# Shaping a minibinder against holo-[acyl-carrier-protein] synthase

Holo-[acyl-carrier-protein] synthase is a bacterial enzyme that activates acyl carrier protein by attaching its phosphopantetheine arm.

Target sequence: MIIGIGVDIIDIKSFTESFNKSKRFRQRVFTENEIAYCESKPNKFQHYAARFAAKEAVMKAIGTGWSKGIQWTQIETINNGKENQQLKNDKRDMNGGKPEIRLSGKTLERSKDMGVDNIHISLSHSETQVIAFVVLENHK

The site combines a largely helical surface, including Phe25, Arg28, Phe52, Glu56 and Trp72, with a loop running from Trp66 to Gln71. An 87-residue minibinder meets it mainly through its own helix 2.

Starting binder: SNMKIDPKDPESVAAMDAAAGALLAEEAAKVKAKYKDDPFAARLVEHDLNLVVSKRVDFVKANPGKYTLDEVMEKDKELVREELKKH

The predicted pose of the binder on its target:
């Protein structure tokens, strides 16, 4: 059963401008793993924007914007798996792996209280925008 | 009167939620106006203000029936100021 959905679209230029204005934006929003991944990519701001969109999409799917103790770094995009080696030549996934969401802290606790047992994410982009789409699922 | 704020007392929780909600709404409106042309910056500050909600709840749960509404609100204003200093 689907118990939540969220979508977010981000203009890469506007995101990049804001990202560059704040000395602490990167460290406040992104985990060390996310920073290392994005900094390794030639289009790093696209990858940062995609991970920010993923965090926003998850927050929207969970609901209520003033939710208790949810932090940006508790919603992490991770790239798993050698199964995505075949997709390196595929324009759908430029991240070196299929993106997945890992929750931690109070965000994980909130998801369990909602009955979430699966999180699906899809990331896509154009030259100017990124989109993240998130589905929260319960198999009961 | 300054009722003591206790998580087990619904009337005290409602009074706290109303006062704290009004403070956060006022601060969120200021943030929205200040960052009209930078929605990402506004979103970062709004999220940080949301962390104040969690810290206030933790403070009250750790101190049931110990502090009045006025005392809890002074703590809440301090937490808001600390979060806003980050920006």
């Amino acid at each position: 059963m689907i118990i939540g959905i969220g979508v977010d679209i981000i203009d890469i230029k506007s995101f990049t401008e804001s990202f560059n204005k704040s000395k602490r934006f990167r460290q406040r929003v992104f985990t060390e793993n996310e920073i290392a991944y994005c900094e390794s990519k030639p289009n790093k701001f696209q990858h940062y924007a995609a991970r920010f969109a993923a965090k926003e999409a998850v927050m929207k799917a969970i609901g209520t914007g003033w939710s208790k103790g949810i932090q940006w770094t508790q919603i992490e995009t991770i790239n798993n798996g050698k199964e995505n080696q075949q997709l390196k030549n595929d324009k759908r996934d430029m991240n070196g792996g299929k993106p997945e969401i890992r929750l931690s802290g109070k965000t994980l606790e909130r998801s369990k209280d909602m009955g979430v047992d699966n999180i699906h994410i899809s990331l896509s982009h154009s030259e100017t925008q990124v989109i993240a789409f998130v589905v929260l699922e319960n198999h009961k | 009167s300054n009722m003591k704020i206790d998580p087990k007392d619904p009337e005290s929780v409602a009074a706290m939620d109303a006062a704290a909600g009004a403070l956060l709404a006022e601060e969120a409106a200021k943030v929205k106006a200040k960052y009209k042309d930078d929605p990402f910056a506004a979103r970062l500050v709004e999220h940080d203000l949301n962390l104040v909600v969690s810290k206030r709840v933790d403070f009250v749960k750790a101190n049931p029936g110990k502090y009045t509404l006025d005392e809890v609100m002074e703590k809440d204003k301090e937490l808001v100021r600390e979060e806003l200093k980050k920006h």

All structures and effects on binding here are computed from a prediction model's view of the interface, not measured. Each candidate mutates the reference, the best binder so far, which begins as the starting design and changes only when a candidate beats it.

## Helix 2 and the loop before it

What happens with Phe40→His in binder helix 2 and Lys86→Trp in helix 3?

Result: Predicted affinity decreases, and the model cannot place the binder reliably. In the reference, Phe40 nestles against the target's Ile10, Ser14, Phe15, Ser18 and Phe52, while Lys86 only grazes its Arg28. A smaller, more polar histidine may suit that largely hydrophobic patch poorly, though the tryptophan could also contribute.

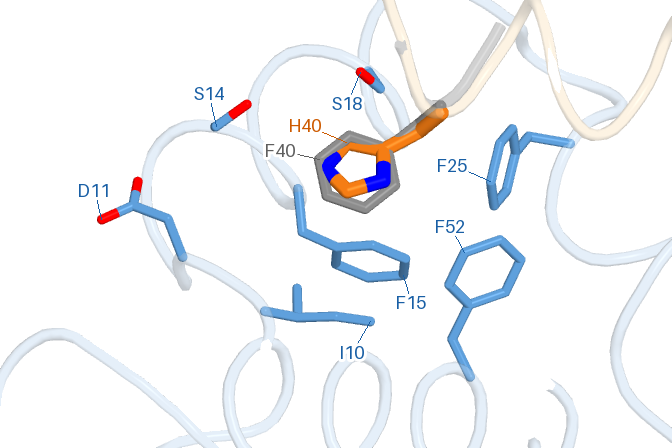
Phe40→His near the target's Ile10, Phe15, Phe25 and Phe52, with the old side chain gray, the new one orange and target residues blue. The close-ups each come from a single predicted structure, whose polar contacts are dashed; the text counts only contacts that most of the models share.

How does the binder fare with Arg43→Lys and Asp48→Val, both in helix 2?

Result: Computed binding goes down sharply, with no dependable pose. Arg43 originally forms a salt bridge with the target's Glu56 and leans on its Trp72, while Asp48 pairs with its Arg28. Lysine keeps the charge but lacks arginine's flat, branched tip, and valine cannot form a salt bridge. Either loss could matter.

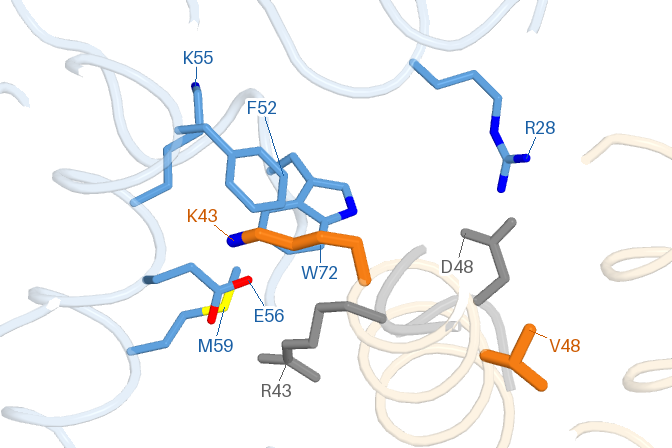
Arg43→Lys and Asp48→Val, laid onto the earlier design's pose, near the target's Arg28, Glu56 and Trp72.

What about Asp48→Pro with Asn50→Asp, along the same helix?

Result: The predicted effect is strongly negative, and the complex is uncertain. Proline removes the charge facing the target's Arg28 and tends to disrupt helices, making it a plausible cause. The mutation of Asn50, which rests against the target's Trp66, cannot be judged separately.

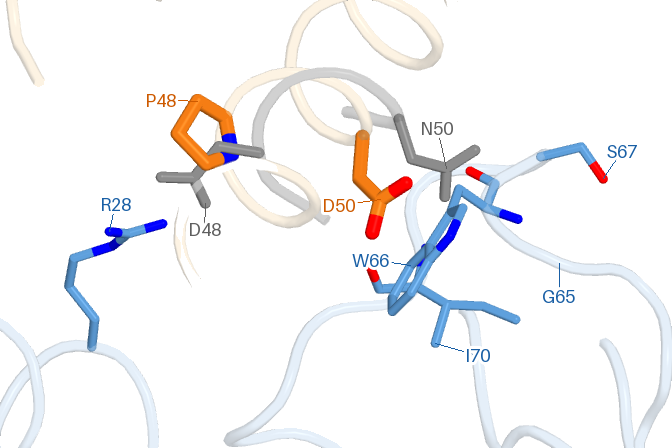
Asp48→Pro and Asn50→Asp near the target's Arg28, Trp66 and Ser67.

What follows from Asp38→Asn in the binder's loop and His47→Tyr in helix 2?

Result: This is expected to be a weaker binder, with no trustworthy placement. Asp38 hydrogen-bonds to the target's Ser18 and pairs with its Lys21, a salt bridge asparagine cannot make. His47 sits against the target's Met59, Gln71 and Trp72, hydrogen-bonding to Trp72 and the Ile70 backbone. Tyrosine may be too long for that arrangement.

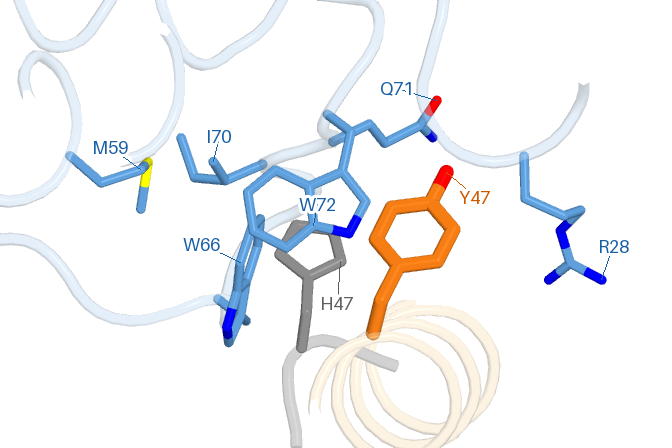
His47→Tyr near the target's Met59, Ile70, Gln71 and Trp72.

And if Asp38→Asn comes with Glu46→Asp in helix 2?

Result: Predicted affinity falls, again without a reliable pose. Glu46 has no lasting contact with the target, so the shared loss of charge opposite its Lys21 is the likelier explanation. Aspartate could also make the helix less stable.

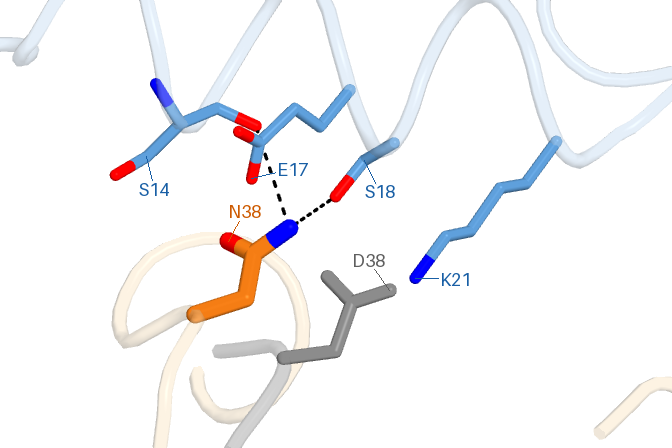
Asp38→Asn near the target's Ser18 and Lys21.

## Along the target's Trp66 loop

How do Ala28→Asp in helix 1 and Leu51→Tyr in helix 2 affect binding?

Result: The pair is predicted to be harmless, with little change either way. Binder position 28 stays clear of the target. Leu51 lies on the target's Gly69, whereas tyrosine lies on its Gln71. Binder His47 leaves the target's Met59, and binder Ser54 loses a hydrogen bond to the target's Lys106, at no apparent net cost. The starting design remains the reference.

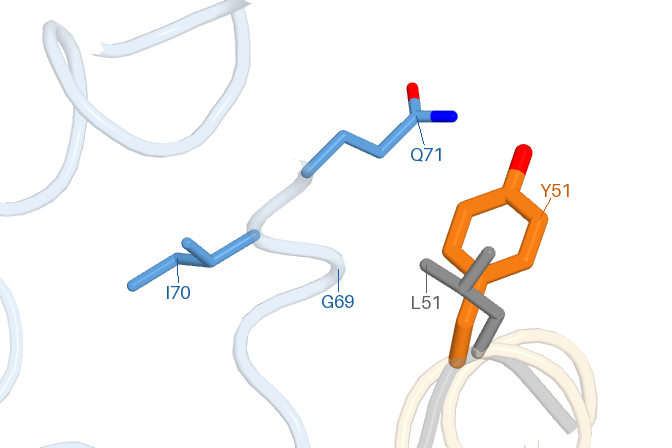
Leu51→Tyr near the target's Gly69, Ile70 and Gln71.

What comes of Asn50→Asp in helix 2 with Lys75→Ile in helix 3?

Result: Computed binding goes up greatly, and both mutations enter the reference. Asp50 keeps the contact with the target's Trp66, adds its Ser67, and hydrogen-bonds to the Ser67 backbone. A carboxylate is a good acceptor for backbone NH groups and may anchor this loop.

Elsewhere, binder Asp17 gains a salt bridge to the target's Lys68, while binder Ala20 and Phe40 reach the target's Trp66 and Phe25, respectively. The His47 contact with the target's Met59 and the Ser54 bond to its Lys106 disappear. Position 75 has no steady target contact, but an indirect contribution from isoleucine remains possible.

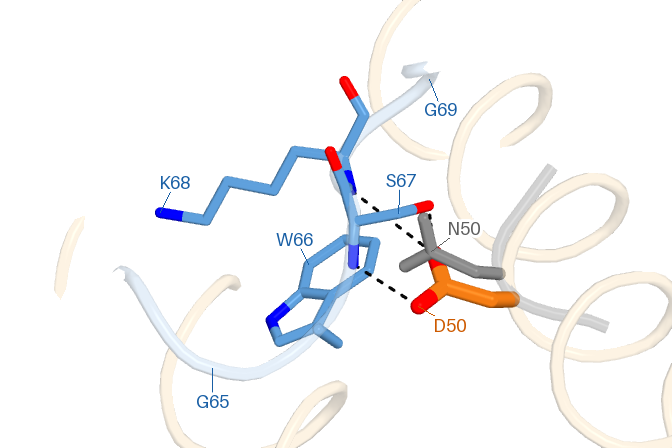
Asn50→Asp near the target's Trp66, Ser67 and Lys68.

## The aromatic patch and its charged borders

What is the effect of Ala20→Ile in helix 1 and Phe40→Val in helix 2?

Result: Predicted affinity decreases. Ile20 still touches the target's Trp66, but Val40 retains only the target's Ser18 and Phe25, losing Ile10, Ser14, Phe15 and Phe52. Binder Leu44 also parts from the target's Trp72. Valine seems too small to cover this patch.

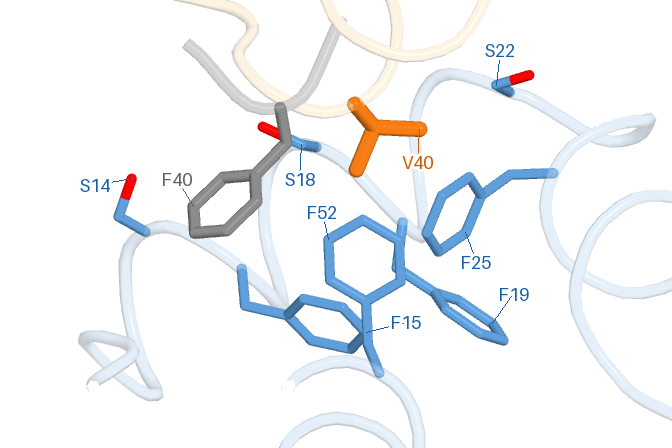
Phe40→Val near the target's Phe15, Ser18, Phe25 and Phe52.

How do the helix 2 neighbours Arg43→His and Leu44→Val fare?

Result: The pair is predicted to be very harmful, leaving the binder's position unresolved. Histidine is shorter than arginine and mostly neutral, a poor substitute opposite the target's Glu56. Valine may fall short of the target's Phe25 and Trp72, which Leu44 covers.

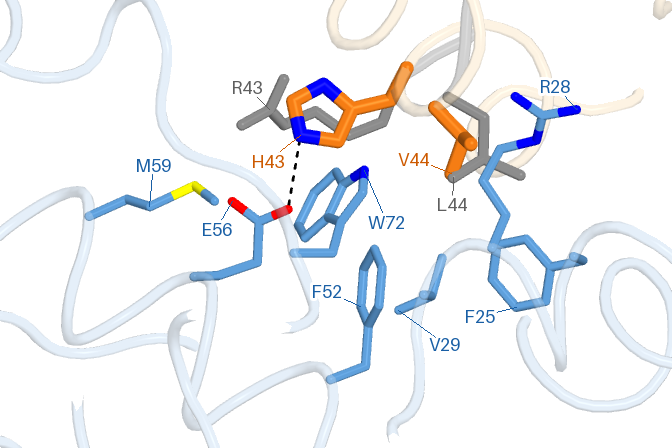
Arg43→His and Leu44→Val near the target's Phe25, Glu56 and Trp72.

What changes with Phe40→Tyr and Leu51→Ser, both in helix 2?

Result: Computed binding is about the same, and neither mutation is kept. Tyr40 preserves phenylalanine's packing and adds a hydrogen bond to the backbone of the target's Asp11. Ser51 trades contact with the target's Gly69 for a hydrogen bond to its Gln71. The new bonds may merely offset lost packing or the cost of shedding water.

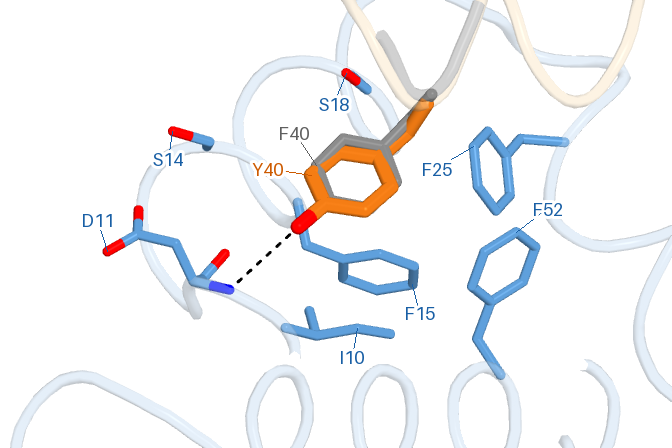
Phe40→Tyr near the target's Asp11, Phe15, Phe25 and Phe52.

What does helix 2 make of Leu44→His with Asp48→Ser?

Result: This is expected to be a much weaker binder, and no convincing pose emerges. Histidine brings polarity to the position facing the target's Phe25 and Trp72, while serine removes the charge paired with its Arg28. Both plausibly hurt.

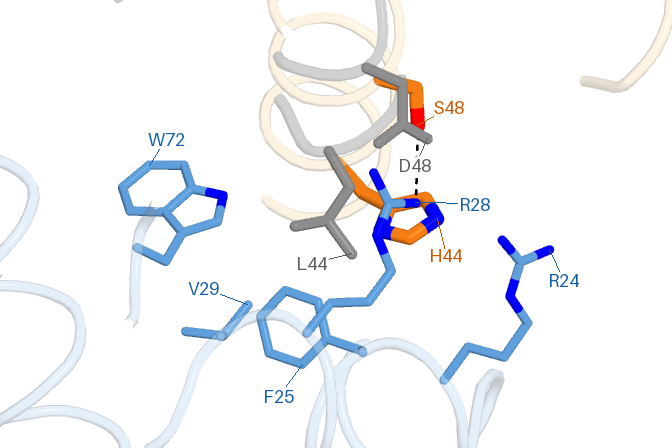
Leu44→His and Asp48→Ser near the target's Phe25, Arg28 and Trp72.

What about Leu44→Glu with Val57→Gln, farther down that helix?

Result: Predicted affinity drops steeply, and the binding geometry is uncertain. Val57 only brushes the target's Trp66, so suspicion falls on Glu44. Burying a charge against the target's Phe25 and Trp72 would be costly.

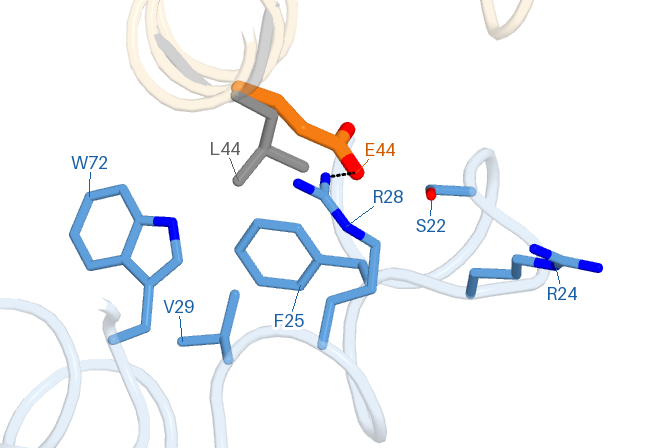
Leu44→Glu near the target's Phe25, Arg28 and Trp72.

## Across the loop and the helical surface

How does binding respond to Leu24→Tyr in helix 1 and Ser54→Asn in helix 2?

Result: The predicted effect is strongly negative. Tyr24 loses leucine's contact with the target's Trp66. Asn54 keeps serine's hydrogen bond to the target's Gly69 backbone but no longer rests on its Lys68. Binder Ala20 and Val53 also leave Trp66, and the salt bridge from binder Asp17 to Lys68 breaks. The larger side chains may spoil the fit around this loop.

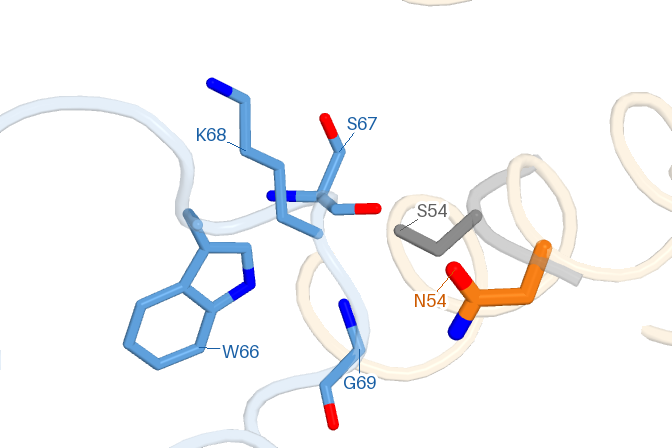
Ser54→Asn near the target's Trp66, Lys68 and Gly69.

What happens with Asp38→Thr in the binder's loop and Ser54→Leu in helix 2?

Result: Computed binding goes down substantially. Thr38 touches the target's Ser18 and Lys21, but without a salt bridge. Leu54 keeps contact with the target's Lys68 but loses the bond to its Gly69. The backbones of binder residues 38, 40 and 41 now hydrogen-bond to Ser18.

Meanwhile, binder Asp17 loses its salt bridge, Ala20 leaves the target's Trp66, and Arg43 stops packing against its Glu56. The binder appears to shift, and the new bonds seem not to compensate.

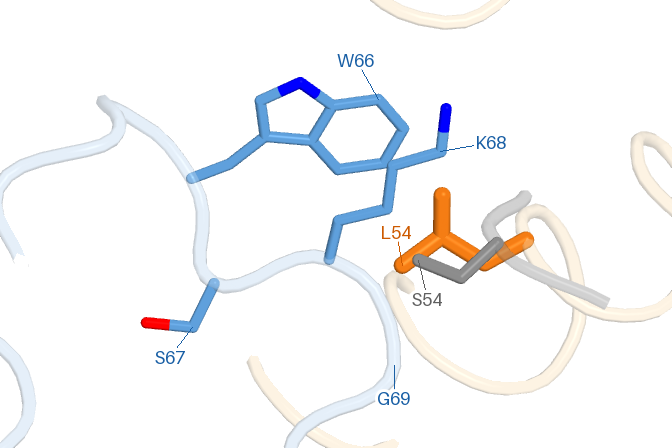
Ser54→Leu near the target's Trp66, Lys68 and Gly69.

What is the outcome of Arg43→Glu with Leu51→Ile, both in helix 2?

Result: Predicted affinity decreases sharply. Ile51 still lies on the target's Gly69. Glu43 trades the target's Trp72 for its Phe52 and puts a negative charge beside its Glu56. Turning a salt bridge into repulsion is the likely cause.

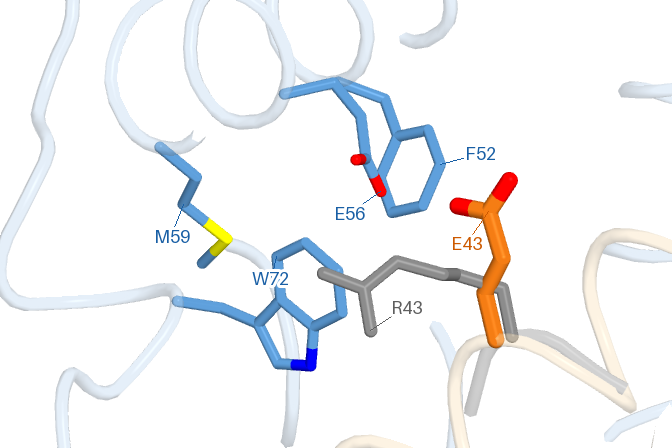
Arg43→Glu near the target's Phe52, Glu56 and Trp72.

And Arg43→Glu with Leu51→Phe?

Result: This too is expected to be a far weaker binder, now without a dependable pose. The shared charge reversal opposite the target's Glu56 probably dominates, so little can be learned about Phe51.

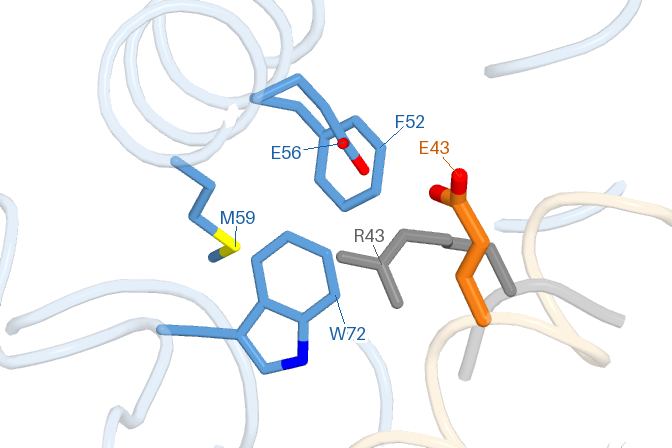
Arg43→Glu beside the target's Phe52, Glu56, Met59 and Trp72.

How do Asp50→Val and Leu51→Tyr, adjacent in helix 2, turn out?

Result: The predicted effect is negative. Val50 still touches the target's Trp66 but loses its Ser67, including the backbone hydrogen bond. Tyr51 again swaps the target's Gly69 for its Gln71. Since that mutation appeared earlier in a neutral candidate, losing aspartate is the more plausible cause.

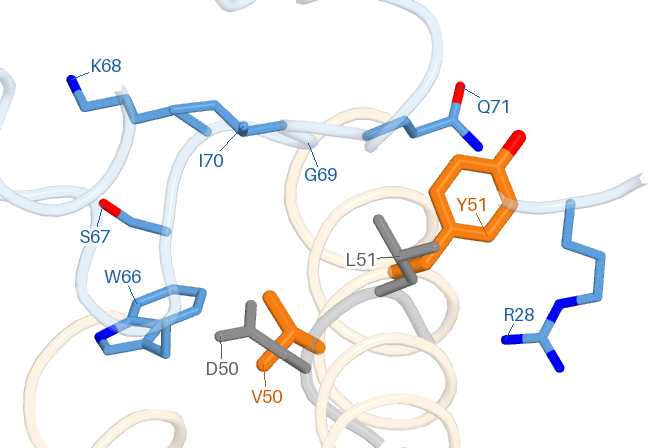
Asp50→Val and Leu51→Tyr near the target's Trp66, Ser67, Gly69 and Gln71.

What follows from His47→Gln in helix 2 and Met73→Gln in helix 3?

Result: The pair is predicted to be helpful, and this candidate becomes the reference. Gln47 keeps the hydrogen bond to the target's Ile70 backbone and still rests on its Trp72, but gives up the Trp72 hydrogen bond and the Gln71 contact. Binder Arg43 stops packing on the target's Glu56, though their salt bridge survives, and binder Leu51 leaves the target's Gly69. Position 73 has no lasting target contact. These contacts do not explain the gain, and neither mutation can claim it alone.

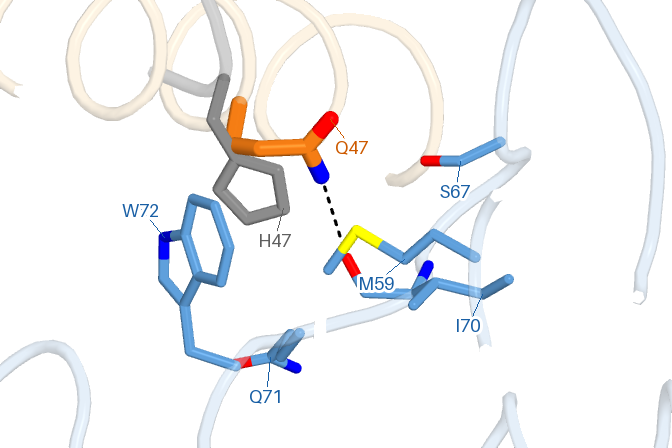
His47→Gln near the target's Ile70, Gln71 and Trp72.

## What the target favors

The best design overall carries His47→Gln, Asn50→Asp, Met73→Gln and Lys75→Ile. It is expected to be a much stronger binder than the start, and its interface is modelled with confidence.

Final binder: SNMKIDPKDPESVAAMDAAAGALLAEEAAKVKAKYKDDPFAARLVEQDLDLVVSKRVDFVKANPGKYTLDEVQEIDKELVREELKKH

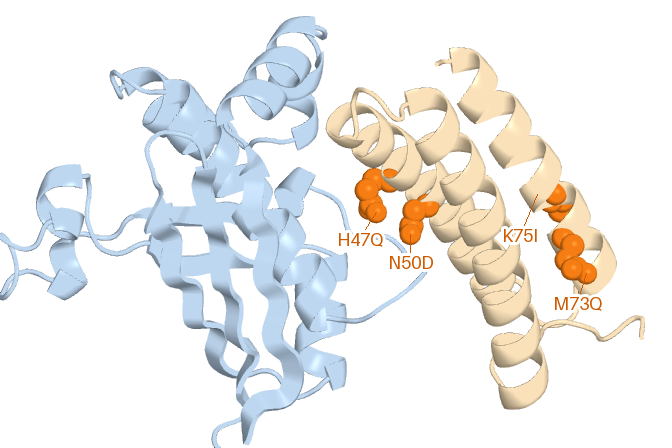
The whole final complex, with the target pale blue, the binder pale orange and side chains that differ from the start as orange spheres.

Every candidate pairs mutations, so preferences at single positions are inferences. The predictions favor a large aromatic, phenylalanine or tyrosine, at binder position 40, covering the target's Ile10, Phe15, Phe25 and Phe52. Beside it, they favor Leu44 against the target's Phe25 and Trp72. Complementary charges border this core: binder Asp38, Arg43 and Asp48 meet the target's Lys21, Glu56 and Arg28, respectively.

Along the target's loop, the predictions favor backbone hydrogen bonds from binder Gln47 to Ile70, Asp50 to Ser67, and a small Ser54 to Gly69. Binder Ala20, Leu24, Val53 and Val57 surround the target's Trp66, while binder Asp17 and Asp58 pair with its Lys68 and Lys106. Position 51 appears tolerant of both tyrosine and serine.

The predictions argue against histidine or valine at 40, smaller or polar residues at 44, proline within helix 2, and extra bulk at 24 or 54. They also disfavor removing the charges at 38, 43, 48 or 50, and especially placing an acid opposite the target's Glu56.